Biochemist: The target is a DUF4099 domain-containing protein from Alistipes: MERFDESAIDWVAAAKRGISRRMLKEYGFLELLLEGGTTPVIPLTLTLADVTIKLDATLRLTEDCDKNVRFEVLGYGWEE

The starting minibinder is: MKKFRYSITLSDEPSEKEAKEFKKSIEKYIKKDPKKYKKFEKLASKFEKKAGNNLDAVDLQLVYAVILQKVLKQ

Folding the sequences together gives this model.
């Protein structure tokens, strides 16, 4: 059962940073995210102004007090 | 180094306060490795100057995360 309403997702904010519905469906993550799950670590390709950068991170959805659904980018550093 | 965990919410409501706080949390995490600390500060300063008003505060947090990733992988 879905915990988030797909129609409430801010796809504009996500797509601006390179996270698209098509990409998530191709990887099979959309259903996982809508159920409240967290993706595996994925290489996000981000386009910021005139620079393309890559970030290894996981994604999950969150809901704010206005019931907007937004992506959270979760990352971590190394332990050495 | 211990693991460092963070989250960045992708929204159209950028917060300069959150970006500054995220930068400081990274600095505290890496400050005991002077080479990594110096490299992070150099790259962050370079992006801050170059970006001007072209990046919002959410984008800036993502830049800091990428710089951290680059610094830690070396």
């Amino acid at each position: 059962m879905e915990r988030f309403d797909e129609s409430a997702i801010d796809w504009v904010a996500a797509a601006k940073r390179g996270i698209s519905r098509r990409m998530l469906k191709e990887y099979g993550f959309l259903e996982l995210l809508l159920e409240g799950g967290t993706t595996p670590v994925i290489p996000l390709t981000l386009t910021l102004a005139d620079v393309t950068i890559k970030l290894d991170a996981t994604l999950r959805l969150t809901e704010d007090c206005d019931k907007n659904v937004r992506f959270e980018v979760l990352g971590y550093g190394w332990e050495e | 180094m211990k693991k460092f965990r963070y989250s960045i919410t992708l929204s159209d409501e950028p917060s300069e306060k959150e970006a500054k706080e995220f930068k400081k949390s990274i600095e505290k995490y890496i400050k005991k490795d002077p080479k990594k600390y110096k490299k992070f500060e150099k790259l962050a300063s370079k992006f801050e100057k170059k970006a001007g008003n072209n990046l919002d505060a959410v984008d800036l947090q993502l830049v800091y995360a990428v710089i951290l990733q680059k610094v830690l992988k070396q």

Where do they meet?

Structural biologist: The binder's first strand and the loop after it pair with the target's backbone from F71 to G77. Its third helix covers target L46, L48, I53 and L55, with salt bridges to target R17 and D56. All structures and binding effects here are computed and untested by experiment. Each design is compared with the template, the best binder so far.

Biochemist: Binder M1 and K3 only graze the target around W78 and E79. How does binding shift with M1->G and K3->L?

Structural biologist: It is predicted to rise, so this becomes the template. L3 packs against target Y76 and W78, and binder K2 gains a backbone hydrogen bond to target E79. Leucine probably suits those aromatic rings better than lysine, though G1 may contribute.

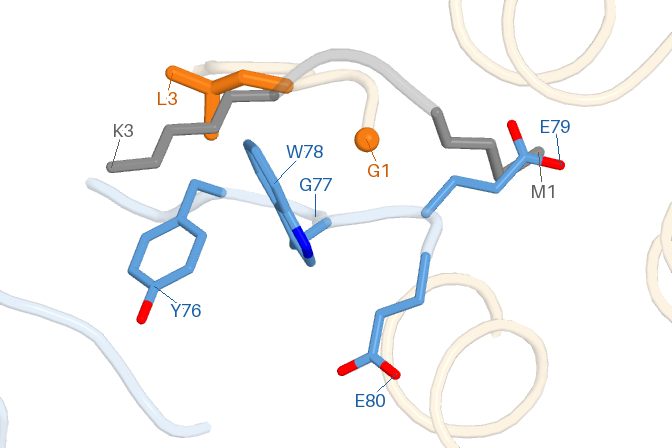
K3->L and M1->G near target Y76 to E80, with old side chains gray, new ones orange and target residues blue. The close-ups each come from a single predicted structure, whose polar contacts are dashed; only those that persist from model to model count as bonds in the text.

Biochemist: Binder L3 now rests on those rings, and binder L55 on target L48 and A49. Is the binder worse after L3->F and L55->Q?

Structural biologist: Yes, it is predicted to bind worse. F3 keeps both aromatic partners, but Q55 leaves the nonpolar patch, and binder D56 loses its salt bridge to target R17. The polar glutamine is the likelier cause.

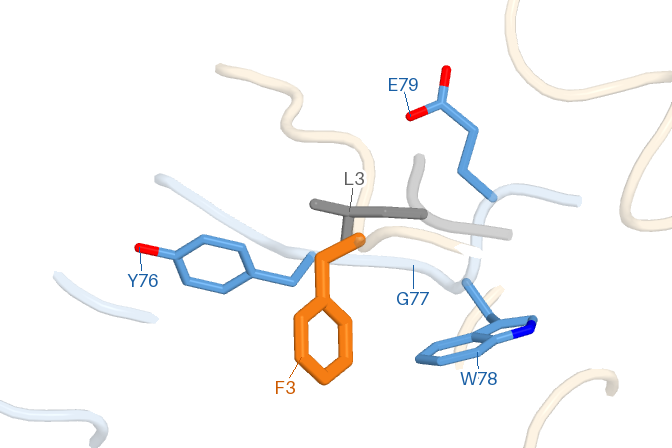
L3->F beside target Y76, G77, W78 and E79.

Biochemist: Binder I8 pairs with target V73, L10 packs on target R17, F71 and V73, and K50 brushes target A49 and V51. Would I8->F, L10->V and K50->Y make the complex more or less stable?

Structural biologist: Much less stable, in the model. F8 adds packing on target V73, but V10 no longer reaches it, and Y50 makes no lasting contact. Shortening position 10 may leave a gap, although the three effects cannot be separated.

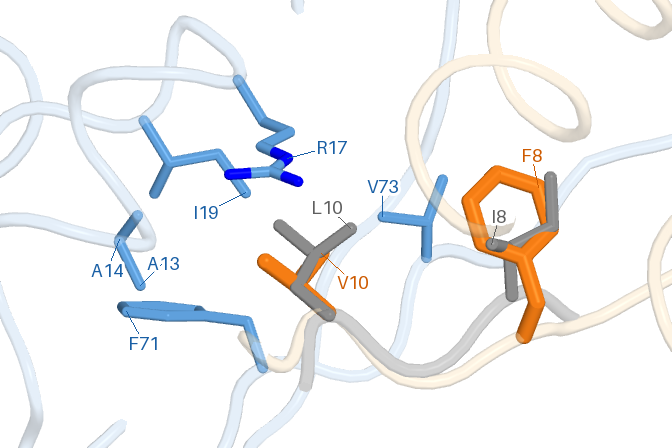
L10->V and I8->F near target R17, I19, F71 and V73.

Biochemist: Binder D12 lies near the like-charged target D10, and L62 touches target R17, L46 and V73. What shift follows D12->E and L62->W?

Structural biologist: A steep predicted drop. E12 adds contacts with target V12 and A13 but remains near D10. W62 additionally reaches target L44, I53 and L55. More contact need not mean better fit, and tryptophan may crowd this spot.

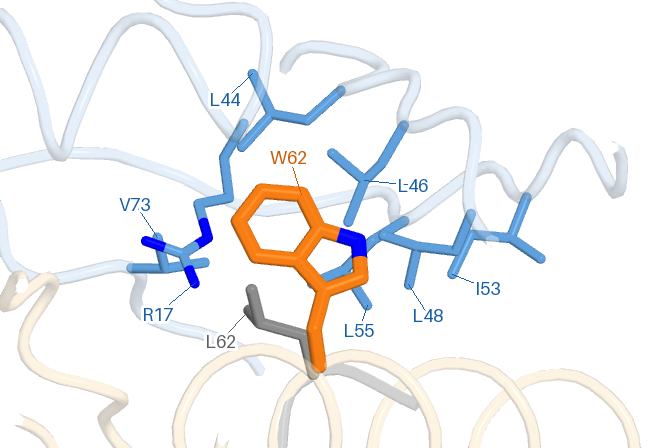
L62->W among target R17, L44, L46, I53, L55 and V73.

Biochemist: Binder F4 and I8 pair with the backbone of target G77 and V73, while V66 packs on target I53 and L55. Do F4->M, I8->L and V66->I make a worse binder?

Structural biologist: Yes, far worse by prediction. All those contacts survive, but binder Y29 loses its hydrogen bonds to the target, and binder F47 leaves target V51. The new shapes may disturb the binder's own packing.

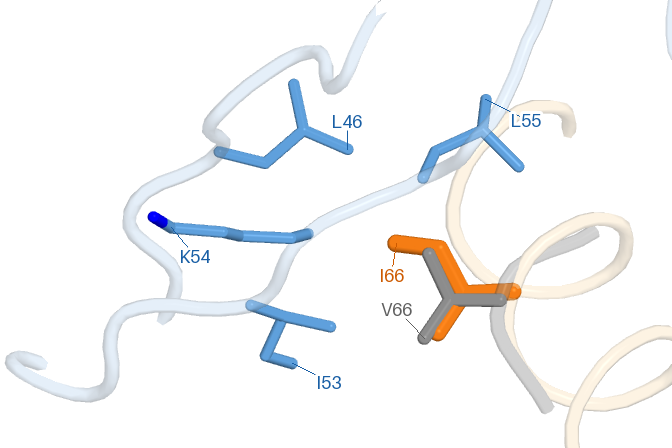
V66->I beside target L46, I53, K54 and L55.

Biochemist: Binder Y6 pairs with target G75 and packs on G75 and Y76. Binder Y29 hydrogen-bonds to the backbone of target G77 and E79. Is the complex more or less stable with Y6->F and Y29->F?

Structural biologist: More stable, as modeled, and both join the template. F6 adds contact with target L55, while F29 trades its hydrogen bonds for packing on target E79. Binder Q69 and L72 also gain contacts with target Y76 and W78, respectively. Removing a hydroxyl plausibly suits the nonpolar surface around target L55.

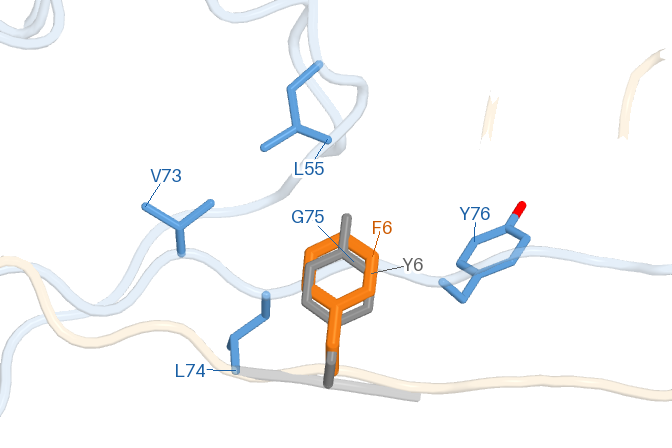
Y6->F near target L55, V73, G75 and Y76.

Biochemist: Binder F4 bonds to target G77 through its backbone, and K73 forms a salt bridge with target D56. Which way does binding move with F4->W and K73->R?

Structural biologist: Downward, the prediction says. Both interactions persist, so the contacts do not explain the loss.

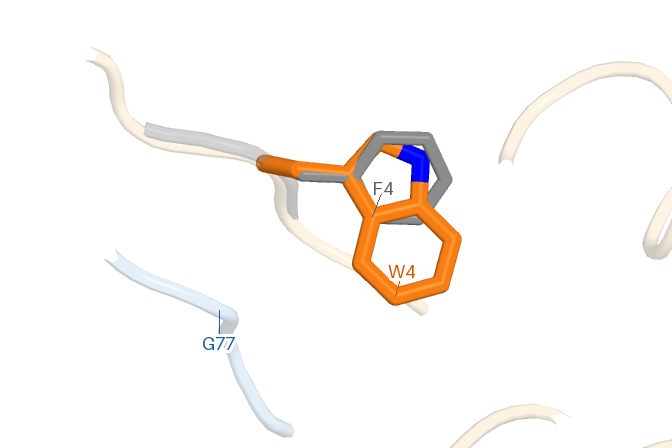
F4->W next to target G77.

Biochemist: Take binder F4 again, on target G77, and S11, which skims target R17 and R70. Is binding worse after F4->V and S11->A?

Structural biologist: Yes, it is expected to be much worse. V4 keeps the backbone bond and touches target E79, and A11 packs on target R70. However, binder K36 and L72 lose their contacts with target E79. Phenylalanine may help hold this end of the binder in shape.

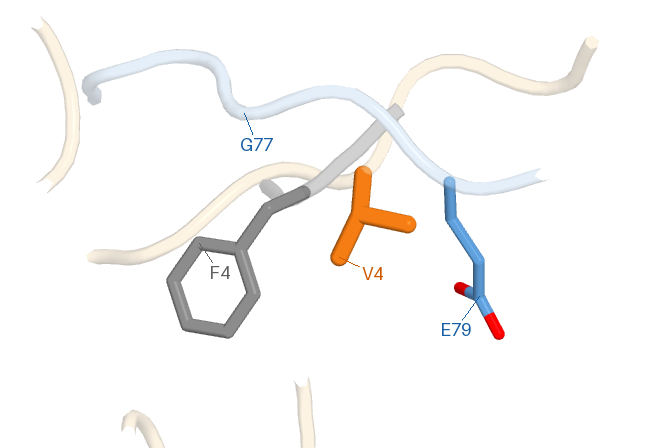
F4->V beside target G77 and E79.

Biochemist: Binder L3 sits on target Y76 and W78, and F6 on target L55, G75 and Y76. What would L3->F and F6->S do to the complex's stability?

Structural biologist: It is computed to fall sharply. Both new residues barely reach the target, and position 6 loses even its backbone bond to target G75. Serine probably cannot fill the space the ring occupied.

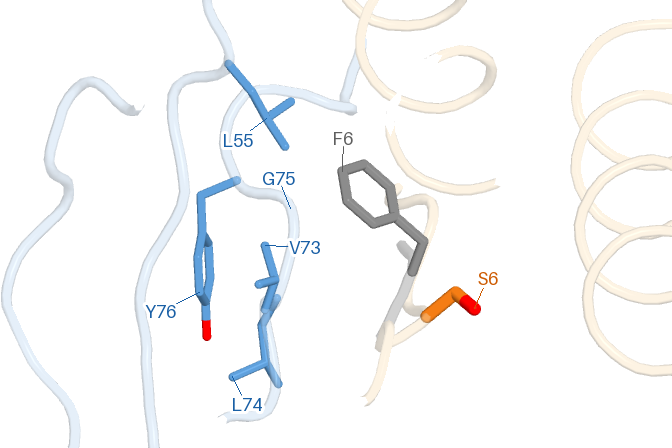
F6->S near target L55, V73, G75 and Y76.

Biochemist: Binder S7 grazes target E72 to L74, L10 packs on target F71 and V73, and D12 neighbors target D10. Does binding shift with S7->N, L10->Q and D12->L?

Structural biologist: Predicted binding falls a long way. The model finds no reliable placement for the binder, so new contacts cannot be read. A polar residue at the nonpolar position 10 is one plausible cause.

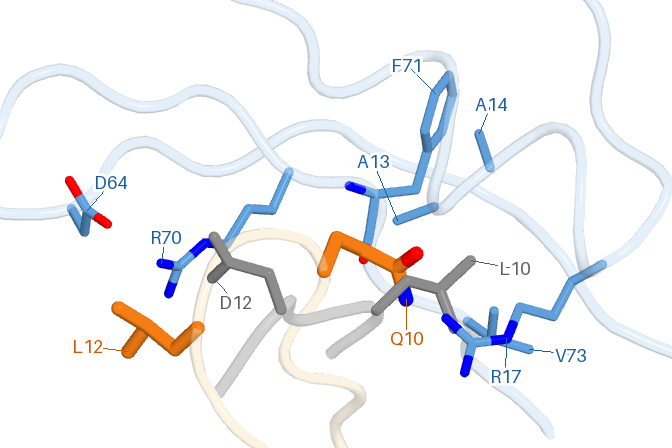
L10->Q and D12->L, overlaid on the template's pose, near target R17, R70, F71 and V73.

Biochemist: Binder K2 pairs with target E79's backbone, D12 is still near target D10, and P14 has no steady contact. Are K2->R, D12->E and P14->T worse than the template?

Structural biologist: No, they are predicted to bind better, and all three carry forward. R2 keeps the backbone bond and adds a salt bridge to target E79. E12 no longer sits by target D10, and T14 makes no steady contact. The added attraction and relieved repulsion could both help. With E12 tolerated here, W62 looks more responsible for the earlier drop.

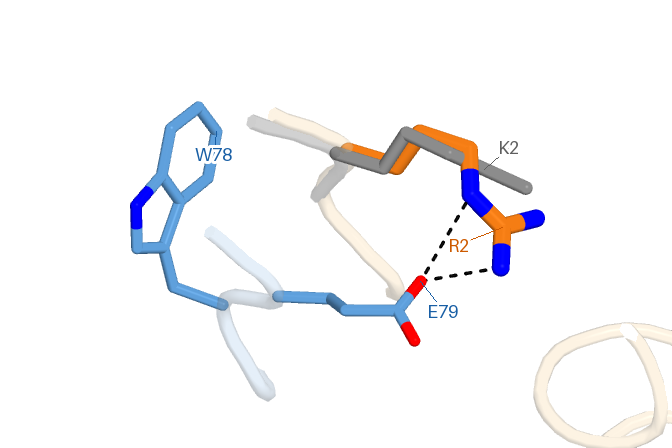
K2->R beside target W78 and E79.

Biochemist: Binder R2 has that salt bridge, and F47 packs on target V51. Would R2->Y and F47->L leave the complex more or less stable?

Structural biologist: Less stable, by prediction. Y2 retains only the backbone bond, and binder L47 and K50 both lose touch with target V51. Either the missing charge or the lost packing could account for it.

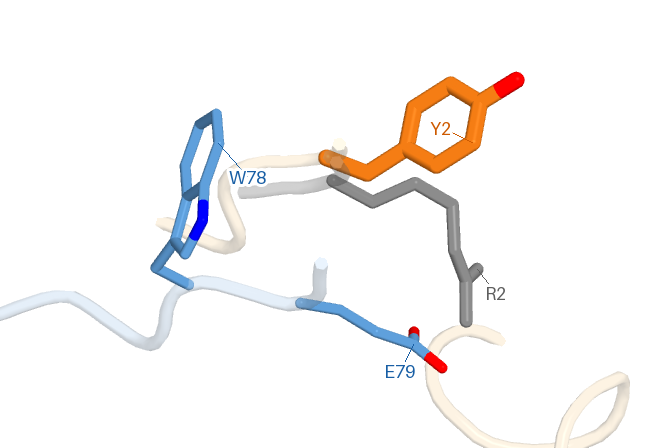
R2->Y beside target W78 and E79.

Biochemist: Binder F6 touches target L55, G75 and Y76, L10 touches target R17, F71 and V73, and F47 touches target V51. How do F6->Y, L10->A and F47->L shift binding?

Structural biologist: Strongly downward, in the model. Y6 gives up target L55, A10 keeps only target F71, and L47 again misses target V51. Nonpolar packing thins at all three sites, so they may share responsibility.

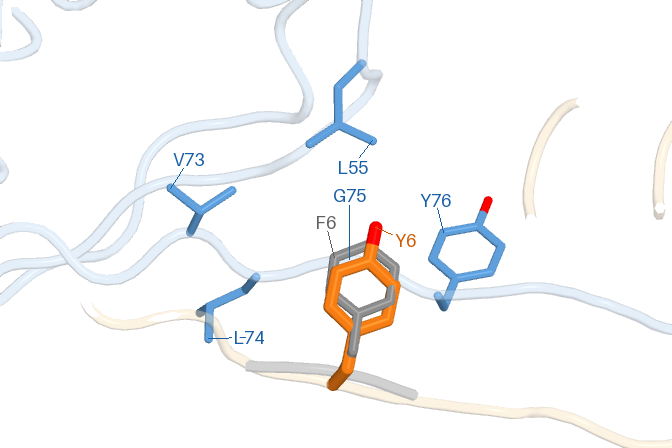
F6->Y near target L55, V73, G75 and Y76.

Biochemist: Binder K23 and K39 have no steady target contacts. Is the binder worse with K23->M and K39->L?

Structural biologist: No, predicted binding is about the same, so the template stays. Neither replacement engages the target, which probably explains it.

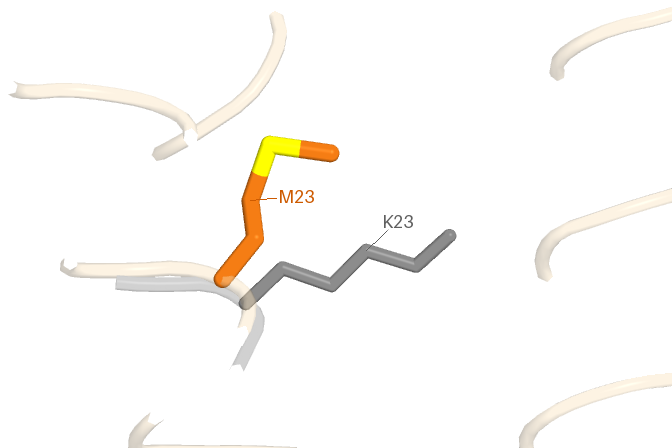
K23->M, with no target residue close enough to show.

Biochemist: Binder V63 lightly touches target L48 and I53, and K73 bridges to target D56. Is the complex more or less stable with V63->L and K73->R?

Structural biologist: About equally stable, as computed, and the template is unchanged. L63 remains peripheral, and R73 keeps the salt bridge. Either positive residue seems to serve, which points toward W4 in the earlier design containing R73.

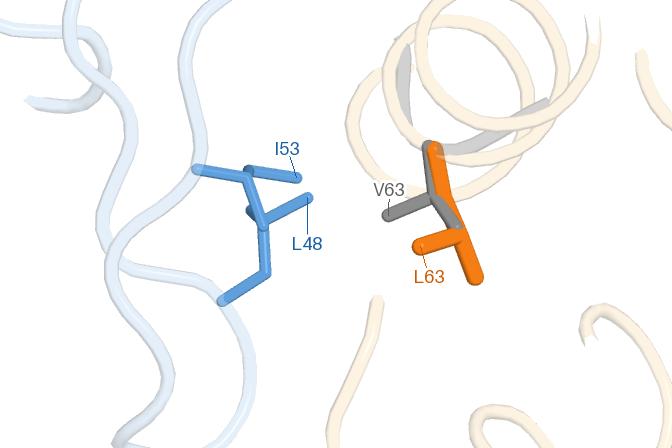
V63->L near target L48 and I53.

Biochemist: Binder F4 pairs with target G77, L10 packs on target R17, F71 and V73, and K73 bridges to target D56. Where does binding go with F4->K, L10->M and K73->I?

Structural biologist: Far down, according to the prediction. K4 gains contacts with target W78 and E80, but binder R2 loses target E79 and binder L3 loses target W78. M10 swaps packing on target F71 for I19, and I73 cannot form the salt bridge. The rearranged strand end and lost bridges probably outweigh the gains.

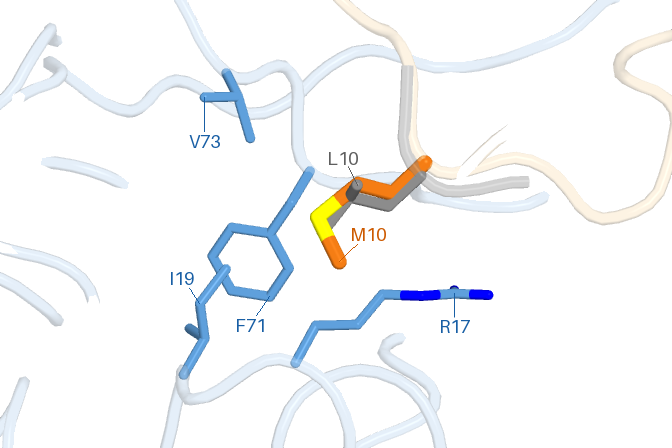
L10->M among target R17, I19, F71 and V73.

Biochemist: Which design is best overall?

Structural biologist: The one carrying M1->G, K2->R, K3->L, Y6->F, D12->E, P14->T and Y29->F. It has a confidently modeled interface and is predicted to bind far better than the start: GRLFRFSITLSEETSEKEAKEFKKSIEKFIKKDPKKYKKFEKLASKFEKKAGNNLDAVDLQLVYAVILQKVLKQ

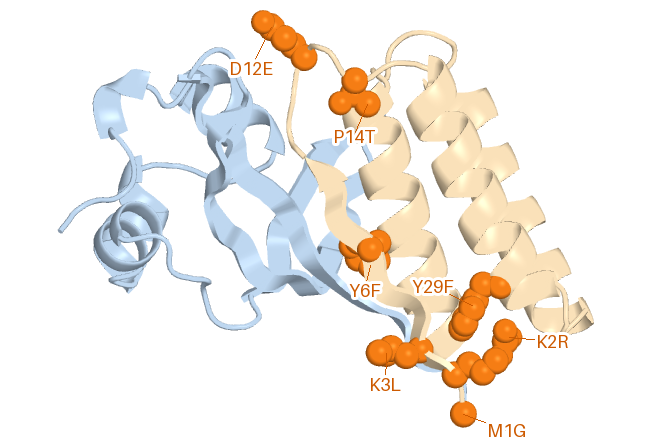
The final complex, with the target pale blue, the binder pale orange and the changed side chains as orange spheres.

Biochemist: What does this target want from a binder?

Structural biologist: The predictions favor backbone pairing from binder positions 2, 4, 6, 8 and 10, supported by well-fitted nonpolar side chains. That means leucine at 3 for target Y76 and W78, phenylalanine at 6 for target L55, and leucine at 10 for target F71 and V73. Binder F47, L55, L62 and V66 cover the target's nonpolar patch from L46 to L55.

They also favor complementary charges: arginine at binder position 2 for target E79, lysine or arginine at 73 for target D56, and aspartates at 56 and 59 for target R17.

They argue against small or polar residues at binder positions 6 and 10, glutamine at 55, tryptophan at 62, and replacing F4. Every substitution came with others, so these individual preferences remain inferences.